# Designing a helical binder for a DUF4258 domain-containing protein

The target, a DUF4258 domain-containing protein from a Chitinophagaceae bacterium: MSSPNNKPDDFNRSATHIIYSKHAHCRMDCRYINEEEVKEILTNGKVNKSKIETDNRGTTFPVEGITQGHHLRIVFAPKGDDAVEVVTCIDLDRDWPCHCN

The starting binder, a 72-residue miniprotein: NQKKKLSAEISRYKRELYYDREDLRRLRRRLASMSSPTSPAAIATIAAIRNLIAFIEHTEQELLRAIAKFQQ

Computed backbone of the complex, before any changes:
Amino acid sequence: MSSPNNKPDDFNRSATHIIYSKHAHCRMDCRYINEEEVKEILTNGKVNKSKIETDNRGTTFPVEGITQGHHLRIVFAPKGDDAVEVVTCIDLDRDWPCHCN
Amino acid sequence: NQKKKLSAEISRYKRELYYDREDLRRLRRRLASMSSPTSPAAIATIAAIRNLIAFIEHTEQELLRAIAKFQQ
């Protein structure tokens, strides 16, 4: 019987390199999420374990928290030893239309 | 080298789609829970849903293009 504890539930929260795709930046801009908020969530947010996903290239970790009065979910994908990539950013309390290409 | 870049791109699109589809479900549930379909909150949620659907469709097209190139 495989153990639920084999599913990773943490990652390097001290990574010094945050990789933002053009897509991620666009989502941040239209939702008024700045890089300081992303860094705050990376360091101090709480992983939403029910939304962790694993594929053949690794695991994605949705991290949630409140920063600057906004309740955010930032989805991180670890990229090697000292970097994380931002997959997407969501404002959980506001529904902002985004026009990203 | 092109296949490596395409493989990473495909993975990125699939990850984005997973979380965007989850977000679309959340927005649809939020809209369904609203008592007034014409309130400013409902109008904002409808606009967010419309934009997210268009965004998902665009990402799906990019994913299909990347997969086709990878298989060449």
């Amino acid at each position: 019987m495989s153990s639920p504890n084999n599913k990773p539930d943490d990652f390097n929260r001290s990574a010094t390199h945050i990789i933002y795709s053009k897509h991620a930046h666009c989502r941040m801009d239209c939702r008024y999420i700045n890089e300081e908020e992303v860094k705050e969530i990376l360091t101090n947010g709480k992983v939403n374990k029910s939304k962790i996903e694993t594929d053949n290239r690794g695991t994605t970790f949705p991290v949630e928290g409140i920063t600057q009065g906004h309740h955010l979910r930032i989805v991180f994908a670890p990229k090697g030893d000292d970097a994380v990539e931002v997959v997407t950013c969501i404002d959980l309390d506001r529904d902002w239309p985004c026009h990203c290409n | 080298n092109q296949k490596k870049k395409l493989s990473a791109e495909i993975s990125r699109y699939k990850r984005e789609l997973y979380y965007d589809r989850e977000d679309l479900r959340r927005l649809r549930r939020r809209l369904a829970s609203m008592s007034s379909p014409t309130s400013p909150a409902a109008i904002a949620t409808i606009a967010a849903i419309r934009n997210l659907i268009a965004f998902i469709e665009h990402t799906e097209q990019e994913l299909l293009r990347a997969i086709a190139k990878f298989q060449q």

The site spans target strands bearing Glu53, Asp55, Thr60 and Val75, a helix bearing His23 and Arg27, and loops around Arg57 and from Leu92 to Asn101. All structures and outcomes here are computed predictions about the interface, not measurements. Each round modifies the reference, the best design so far, initially the starting binder.

## Methionine in place of Arg26

Arg26, on the binder's first helix, forms a salt bridge with the target's Asp95. Is predicted binding lost with methionine there?

Yes, it declines sharply, and the reference stands. The binder cannot be placed reliably, perhaps because methionine offers no charge or hydrogen-bond donor to this loop.

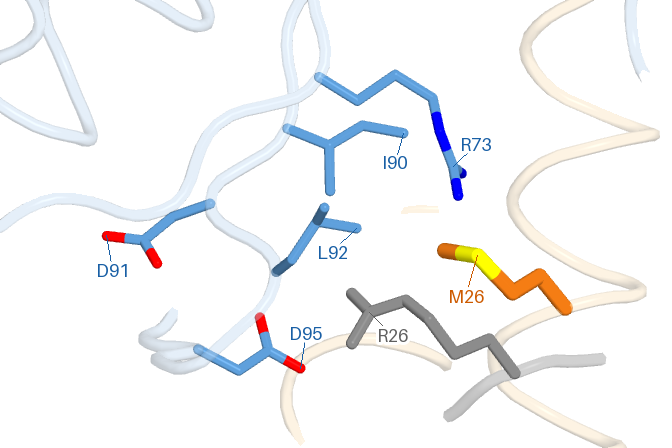
Methionine replacing Arg26 near target Leu92 and Asp95, with the old side chain gray, the new one orange and target residues blue. These views use one predicted model apiece and draw its polar contacts as dashes; the discussion ignores those that don't recur across predictions.

## Alanine in place of Tyr18, tryptophan in place of Tyr19, asparagine in place of Asp20

On the first helix, Tyr18 hydrogen-bonds to target Glu53, Tyr19 rests on target Thr60, Pro62 and Val75, and Asp20 pairs with target Arg27. Do these replacements sacrifice predicted strength?

Yes, heavily, so none is kept. No trustworthy pose emerges. Losing a hydrogen bond and a salt bridge could matter, but the blame cannot be divided.

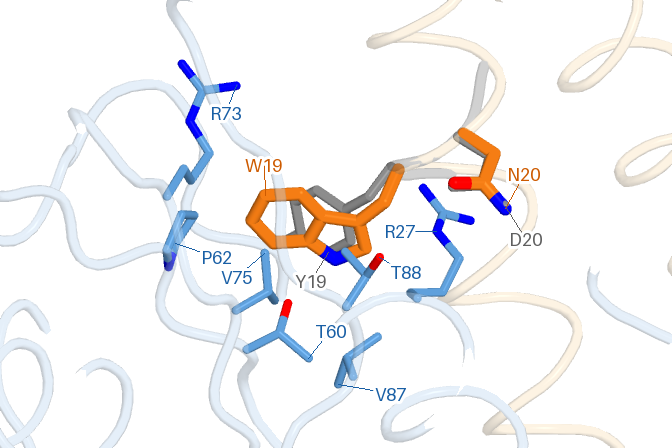
Trp19 and Asn20 laid onto the earlier pose, near target Arg27, Thr60 and Val75.

## Methionine in place of Arg15

The first helix's Arg15 makes a salt bridge with target Asp55 and leans on target Thr60. Would you agree that methionine should bind better?

Disagree; the prediction is about equal, and arginine stays. Met15 lies along target Glu53, Thr54, Asp55 and Thr60, while the binder's Ser11 hydrogen-bonds to Asp55. Together these may offset the lost charge pair.

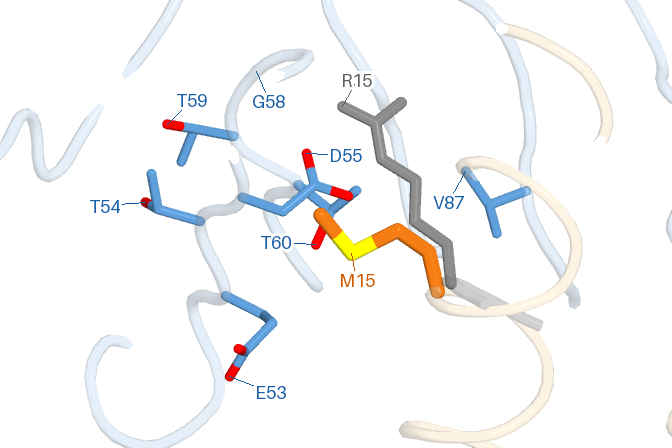
Methionine replacing Arg15 beside target Glu53, Asp55 and Thr60.

## Glutamine in place of Arg15

Could you say whether glutamine is favourable at this same position, where arginine meets target Asp55 and Thr60?

No, it is predicted to be unfavourable and is dropped. The pose becomes uncertain. Glutamine may supply neither arginine's charge nor methionine's nonpolar packing.

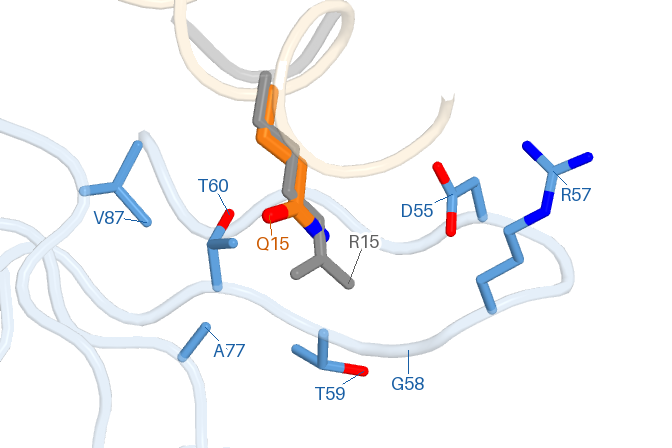
Glutamine replacing Arg15 near target Asp55 and Thr60.

## Histidine in place of Arg15, lysine in place of Tyr19, serine in place of Leu27

Along the first helix, Arg15 pairs with target Asp55, Tyr19 covers target Pro62 and Val75, and Leu27 touches target Asp95. Is modelled binding lost with this combination?

Yes, it falls steeply, and the reference is unchanged. The model finds no dependable arrangement. Putting a charge on a largely nonpolar patch is one possible cause among several.

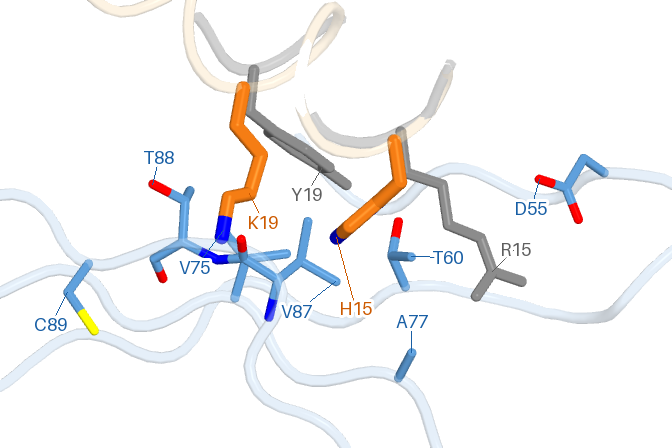
Lys19 and His15 laid onto the earlier pose, near target Asp55, Thr60 and Val75.

## Serine in place of Asn51

Asn51, on the binder's second helix, sits against target Pro97. Does serine sacrifice predicted strength?

No, strength improves, and this becomes the reference. Ser51 still touches Pro97 and hydrogen-bonds to the backbone of target Cys98, while the binder's Tyr13 meets target His23. The short hydroxyl side chain probably suits this close approach to the loop.

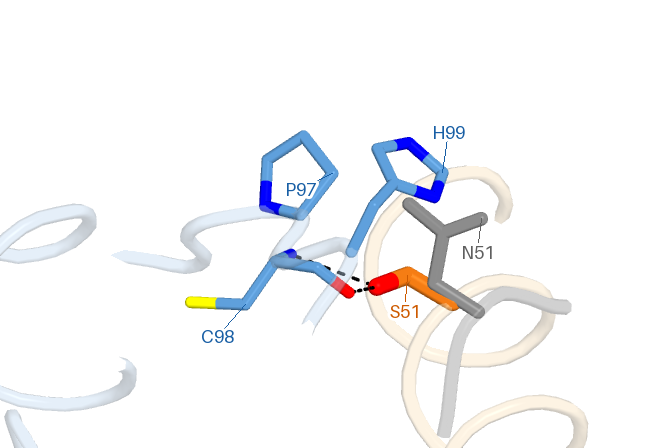
Serine replacing Asn51 beside target Pro97 and Cys98.

## Lysine in place of Arg12, isoleucine in place of Ala48

The first helix's Arg12 bridges to target Glu85, and the second helix's Ala48 touches target Asp95. Would you agree that this variant should outdo the reference?

Disagree; it is predicted to bind far worse and is discarded. Lys12 has no stable partner. Ile48 reaches target Asp95 and Pro97, but the binder's Asp23 now lies near the like-charged Asp95, and contacts with target His23 vanish. Either shorter reach at 12 or bulk at 48 could be responsible.

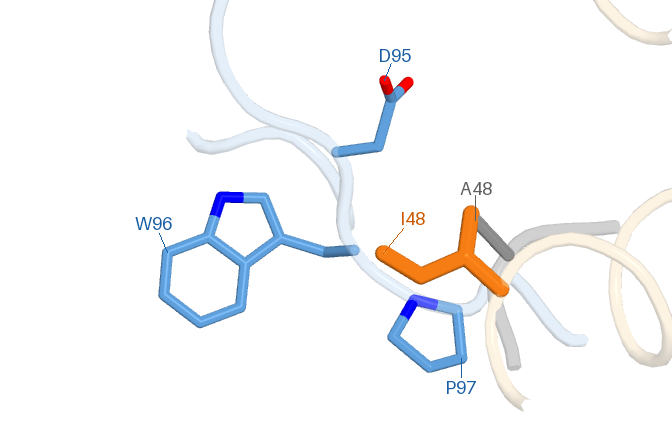
Isoleucine replacing Ala48 near target Asp95 and Pro97.

## Histidine in place of Arg15

Arg15 still holds its salt bridge to target Asp55. Might histidine alone be a favourable replacement?

No, the prediction is unfavourable, so arginine remains. His15 hydrogen-bonds to target Glu53 and Asp55 and rests on Thr60. These plausible contacts do not explain the decline.

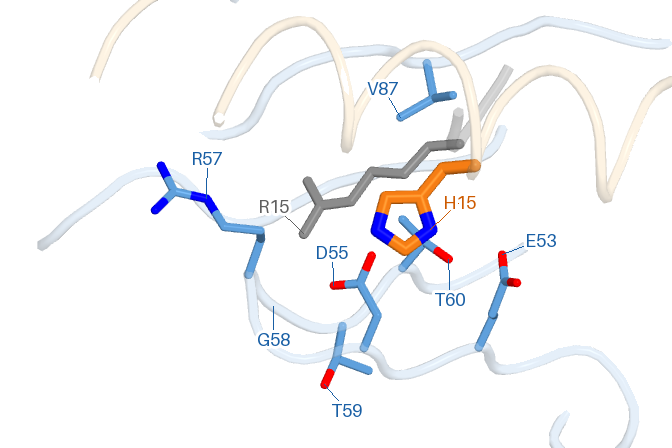
Histidine replacing Arg15 among target Glu53, Asp55 and Thr60.

## Tyrosine in place of Ala8, lysine in place of Arg15, glutamate in place of Asp20

On the first helix, Ala8 grazes target Arg57, while Arg15 and Asp20 pair with target Asp55 and Arg27 respectively. Is predicted binding lost here?

Yes, by a wide margin, and nothing carries forward. Both charge pairs survive, and Tyr8 hydrogen-bonds to target Lys79 and Glu85. The binder's Ser7 loses its bond to Arg57, but that hardly accounts for so large a drop.

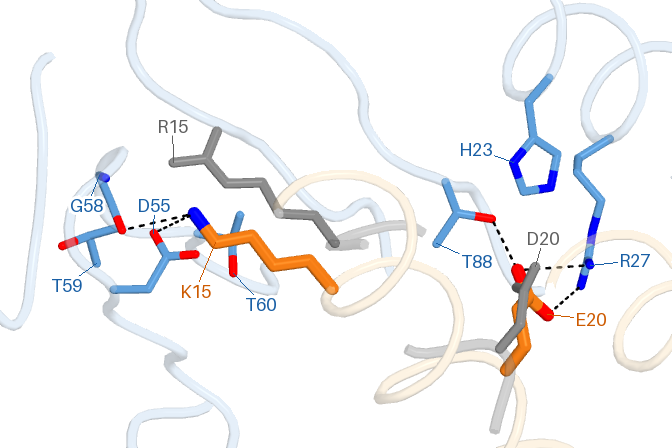
Lys15 and Glu20 near target Asp55 and Arg27.

## Aspartate in place of Glu22

The first helix's Glu22 forms a salt bridge with target Lys51. Does shortening it to aspartate sacrifice computed strength?

No, strength rises, giving a new reference. Asp22 pairs with target Arg73 as well as Lys51, and the binder's Tyr19 settles against Lys51. The shorter chain seems to position its charge between these basic neighbours.

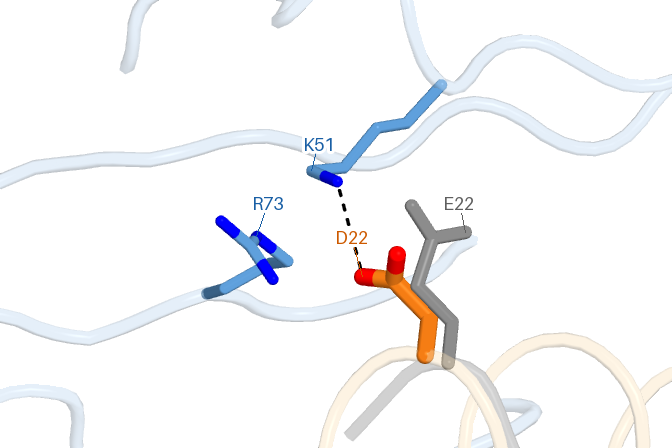
Aspartate replacing Glu22 beside target Lys51 and Arg73.

## Lysine in place of Tyr19

Tyr19 lies on target Lys51, Thr60, Pro62 and Val75, hydrogen-bonding to Thr60 and the Lys51 backbone. Would you agree that lysine should bind better?

Disagree; predicted binding is much worse, and tyrosine stays. No convincing pose is found. Lysine lacks a ring to cover this patch and probably brings unwelcome charge near target Lys51 and Arg73.

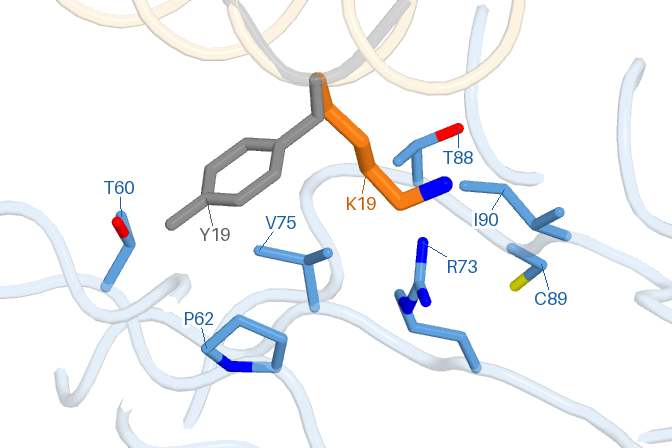
Lys19 laid onto the earlier pose, near target Thr60, Pro62 and Val75.

## Histidine in place of Arg15, tryptophan in place of Tyr19

Arg15 pairs with target Asp55, and Tyr19, a turn away, covers target Pro62 and Val75. Could you say whether replacing both is favourable?

Yes, it is predicted to be favourable, and both enter the reference. His15 hydrogen-bonds to Asp55 and touches target Arg57, Thr60 and Val87. Trp19 covers the same patch as tyrosine and keeps the Thr60 hydrogen bond.

Histidine alone fared worse earlier, so the larger ring may help or the pair may fit together. Tryptophan is never tested alone, however, and Asp22 has arrived in the meantime.

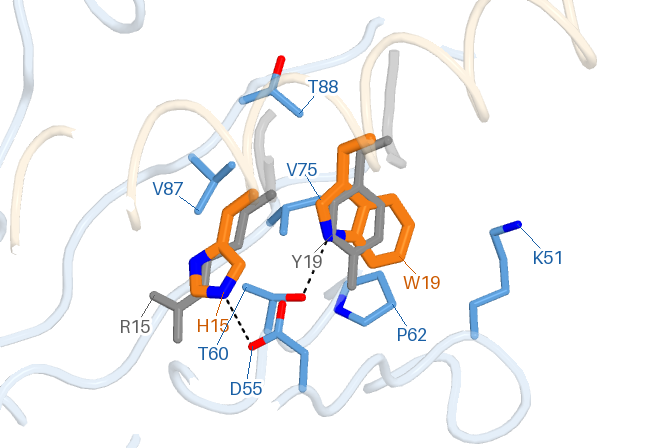
Trp19 and His15 against target Asp55, Thr60, Pro62 and Val75.

## Valine in place of Arg26

Arg26 now lies against target Leu92 and hydrogen-bonds to its backbone. Is predicted binding lost with valine?

Yes, it drops greatly, so arginine is retained. Val26 makes no lasting contact, and the binder's Asp22 loses target Arg73, despite new polar contacts elsewhere. As with methionine, the loop appears to miss a long hydrogen-bond donor.

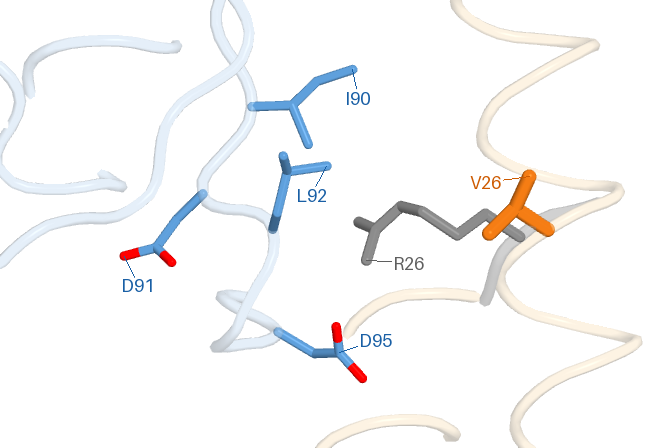
Valine replacing Arg26 near target Leu92 and Asp95.

## Phenylalanine in place of Glu16

The first helix's Glu16 touches and hydrogen-bonds to target His23. Does phenylalanine sacrifice modelled strength?

Yes, and it is set aside. Phe16 contacts target Ser21, His23 and Val87, but the hydrogen bond goes, and the binder's Arg12, Tyr13 and His15 lose packing. The ring may crowd its neighbours.

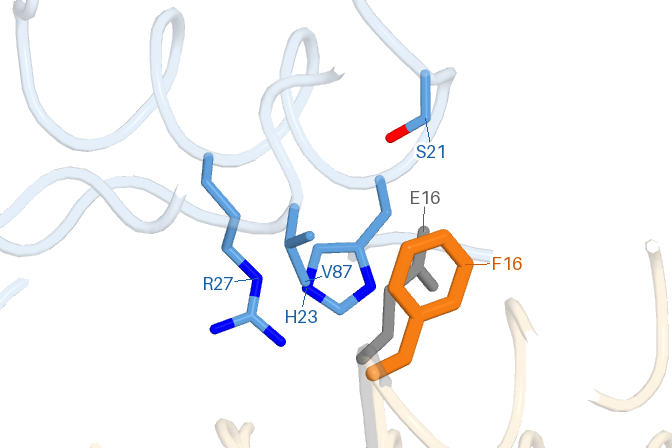
Phenylalanine replacing Glu16 among target Ser21, His23 and Val87.

## Threonine in place of Ser11, arginine in place of Ala44, methionine in place of Phe55

The first helix's Ser11 touches target Arg57. On the second helix, Ala44 skims target Asp95, and Phe55 rests on target His23, Arg27 and Cys100. Would you agree that this variant should bind better?

Agree, it is predicted to, and it becomes the reference. Thr11 hydrogen-bonds to Arg57, which the binder's Ser7 and Ile10 also engage. Met55 lies on target Cys98 and Cys100, while Arg44 remains peripheral. A closer hold on either loop could explain the gain, but no replacement is isolated.

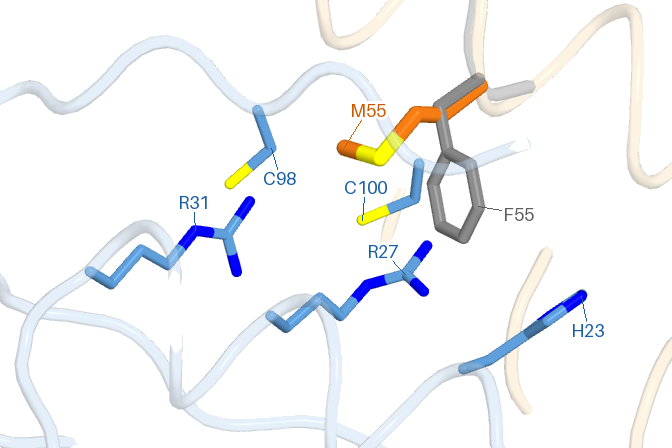
Methionine replacing Phe55 near target His23, Cys98 and Cys100.

## Phenylalanine in place of Ala48

Ala48 sits against target Asp95. Might phenylalanine be a favourable change?

No, it is computed to be unfavourable, and alanine stays. Phe48 reaches target Arg31, Asp95 and Trp96, but the binder's Leu27 and Arg30 lose their packing on Asp95. Bulk here may push the loop away, consistent with the isoleucine variant.

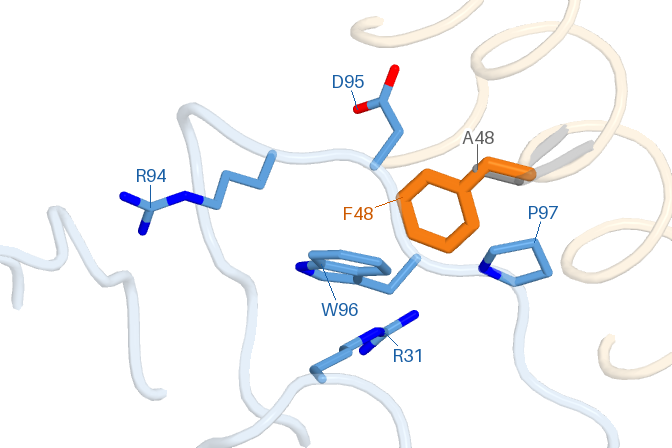
Phenylalanine replacing Ala48 near target Arg31, Asp95 and Trp96.

## Arginine in place of Lys14, methionine in place of Glu16, asparagine in place of Asp23

On the first helix, Lys14 lies near the like-charged target Arg57, Glu16 bonds to target His23, and Asp23 touches target Ile90. Is predicted binding lost with these replacements?

No, it is roughly preserved, and the reference stands. Arg14 remains near Arg57, Met16 packs on His23 without a hydrogen bond, and Asn23 still touches Ile90. These positions seem to allow some variation, though opposing effects could cancel.

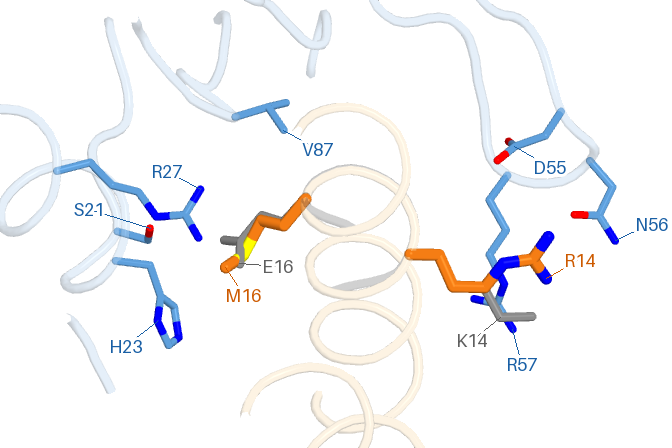
Met16 and Arg14 near target His23 and Arg57.

## What the target wants

The best design carries Thr11, His15, Trp19, Asp22, Arg44, Ser51 and Met55. It is predicted to bind far better than the start, with a confidently modelled interface.

Its sequence: NQKKKLSAEITRYKHELYWDRDDLRRLRRRLASMSSPTSPAAIRTIAAIRSLIAMIEHTEQELLRAIAKFQQ

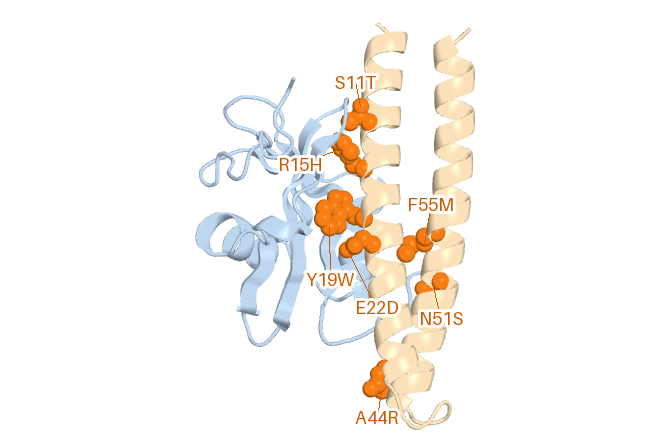
The final complex, with the target pale blue, the binder pale orange and side chains that differ from the start as orange spheres.

On the binder's first helix, the predictions favour an aromatic ring at 19 over target Thr60, Pro62 and Val75, aspartate at 22 for target Lys51 and Arg73, and arginine at 26 for the loop around target Leu92. Position 15 depends on context, with histidine favoured only alongside Trp19 and Asp22. Arg12, Asp20 and Arg30 supply salt bridges to target Glu85, Arg27 and Asp95 respectively, though none is tested alone.

On the second helix, they favour small residues facing the target's terminal loop: alanine at 48 and serine at 51. Thr11, Arg44 and Met55 are supported only as a group.

They argue against lysine at 19, methionine or valine at 26, glutamine at 15, and phenylalanine at 16 or 48, where the ring gains contacts while other binder residues lose theirs.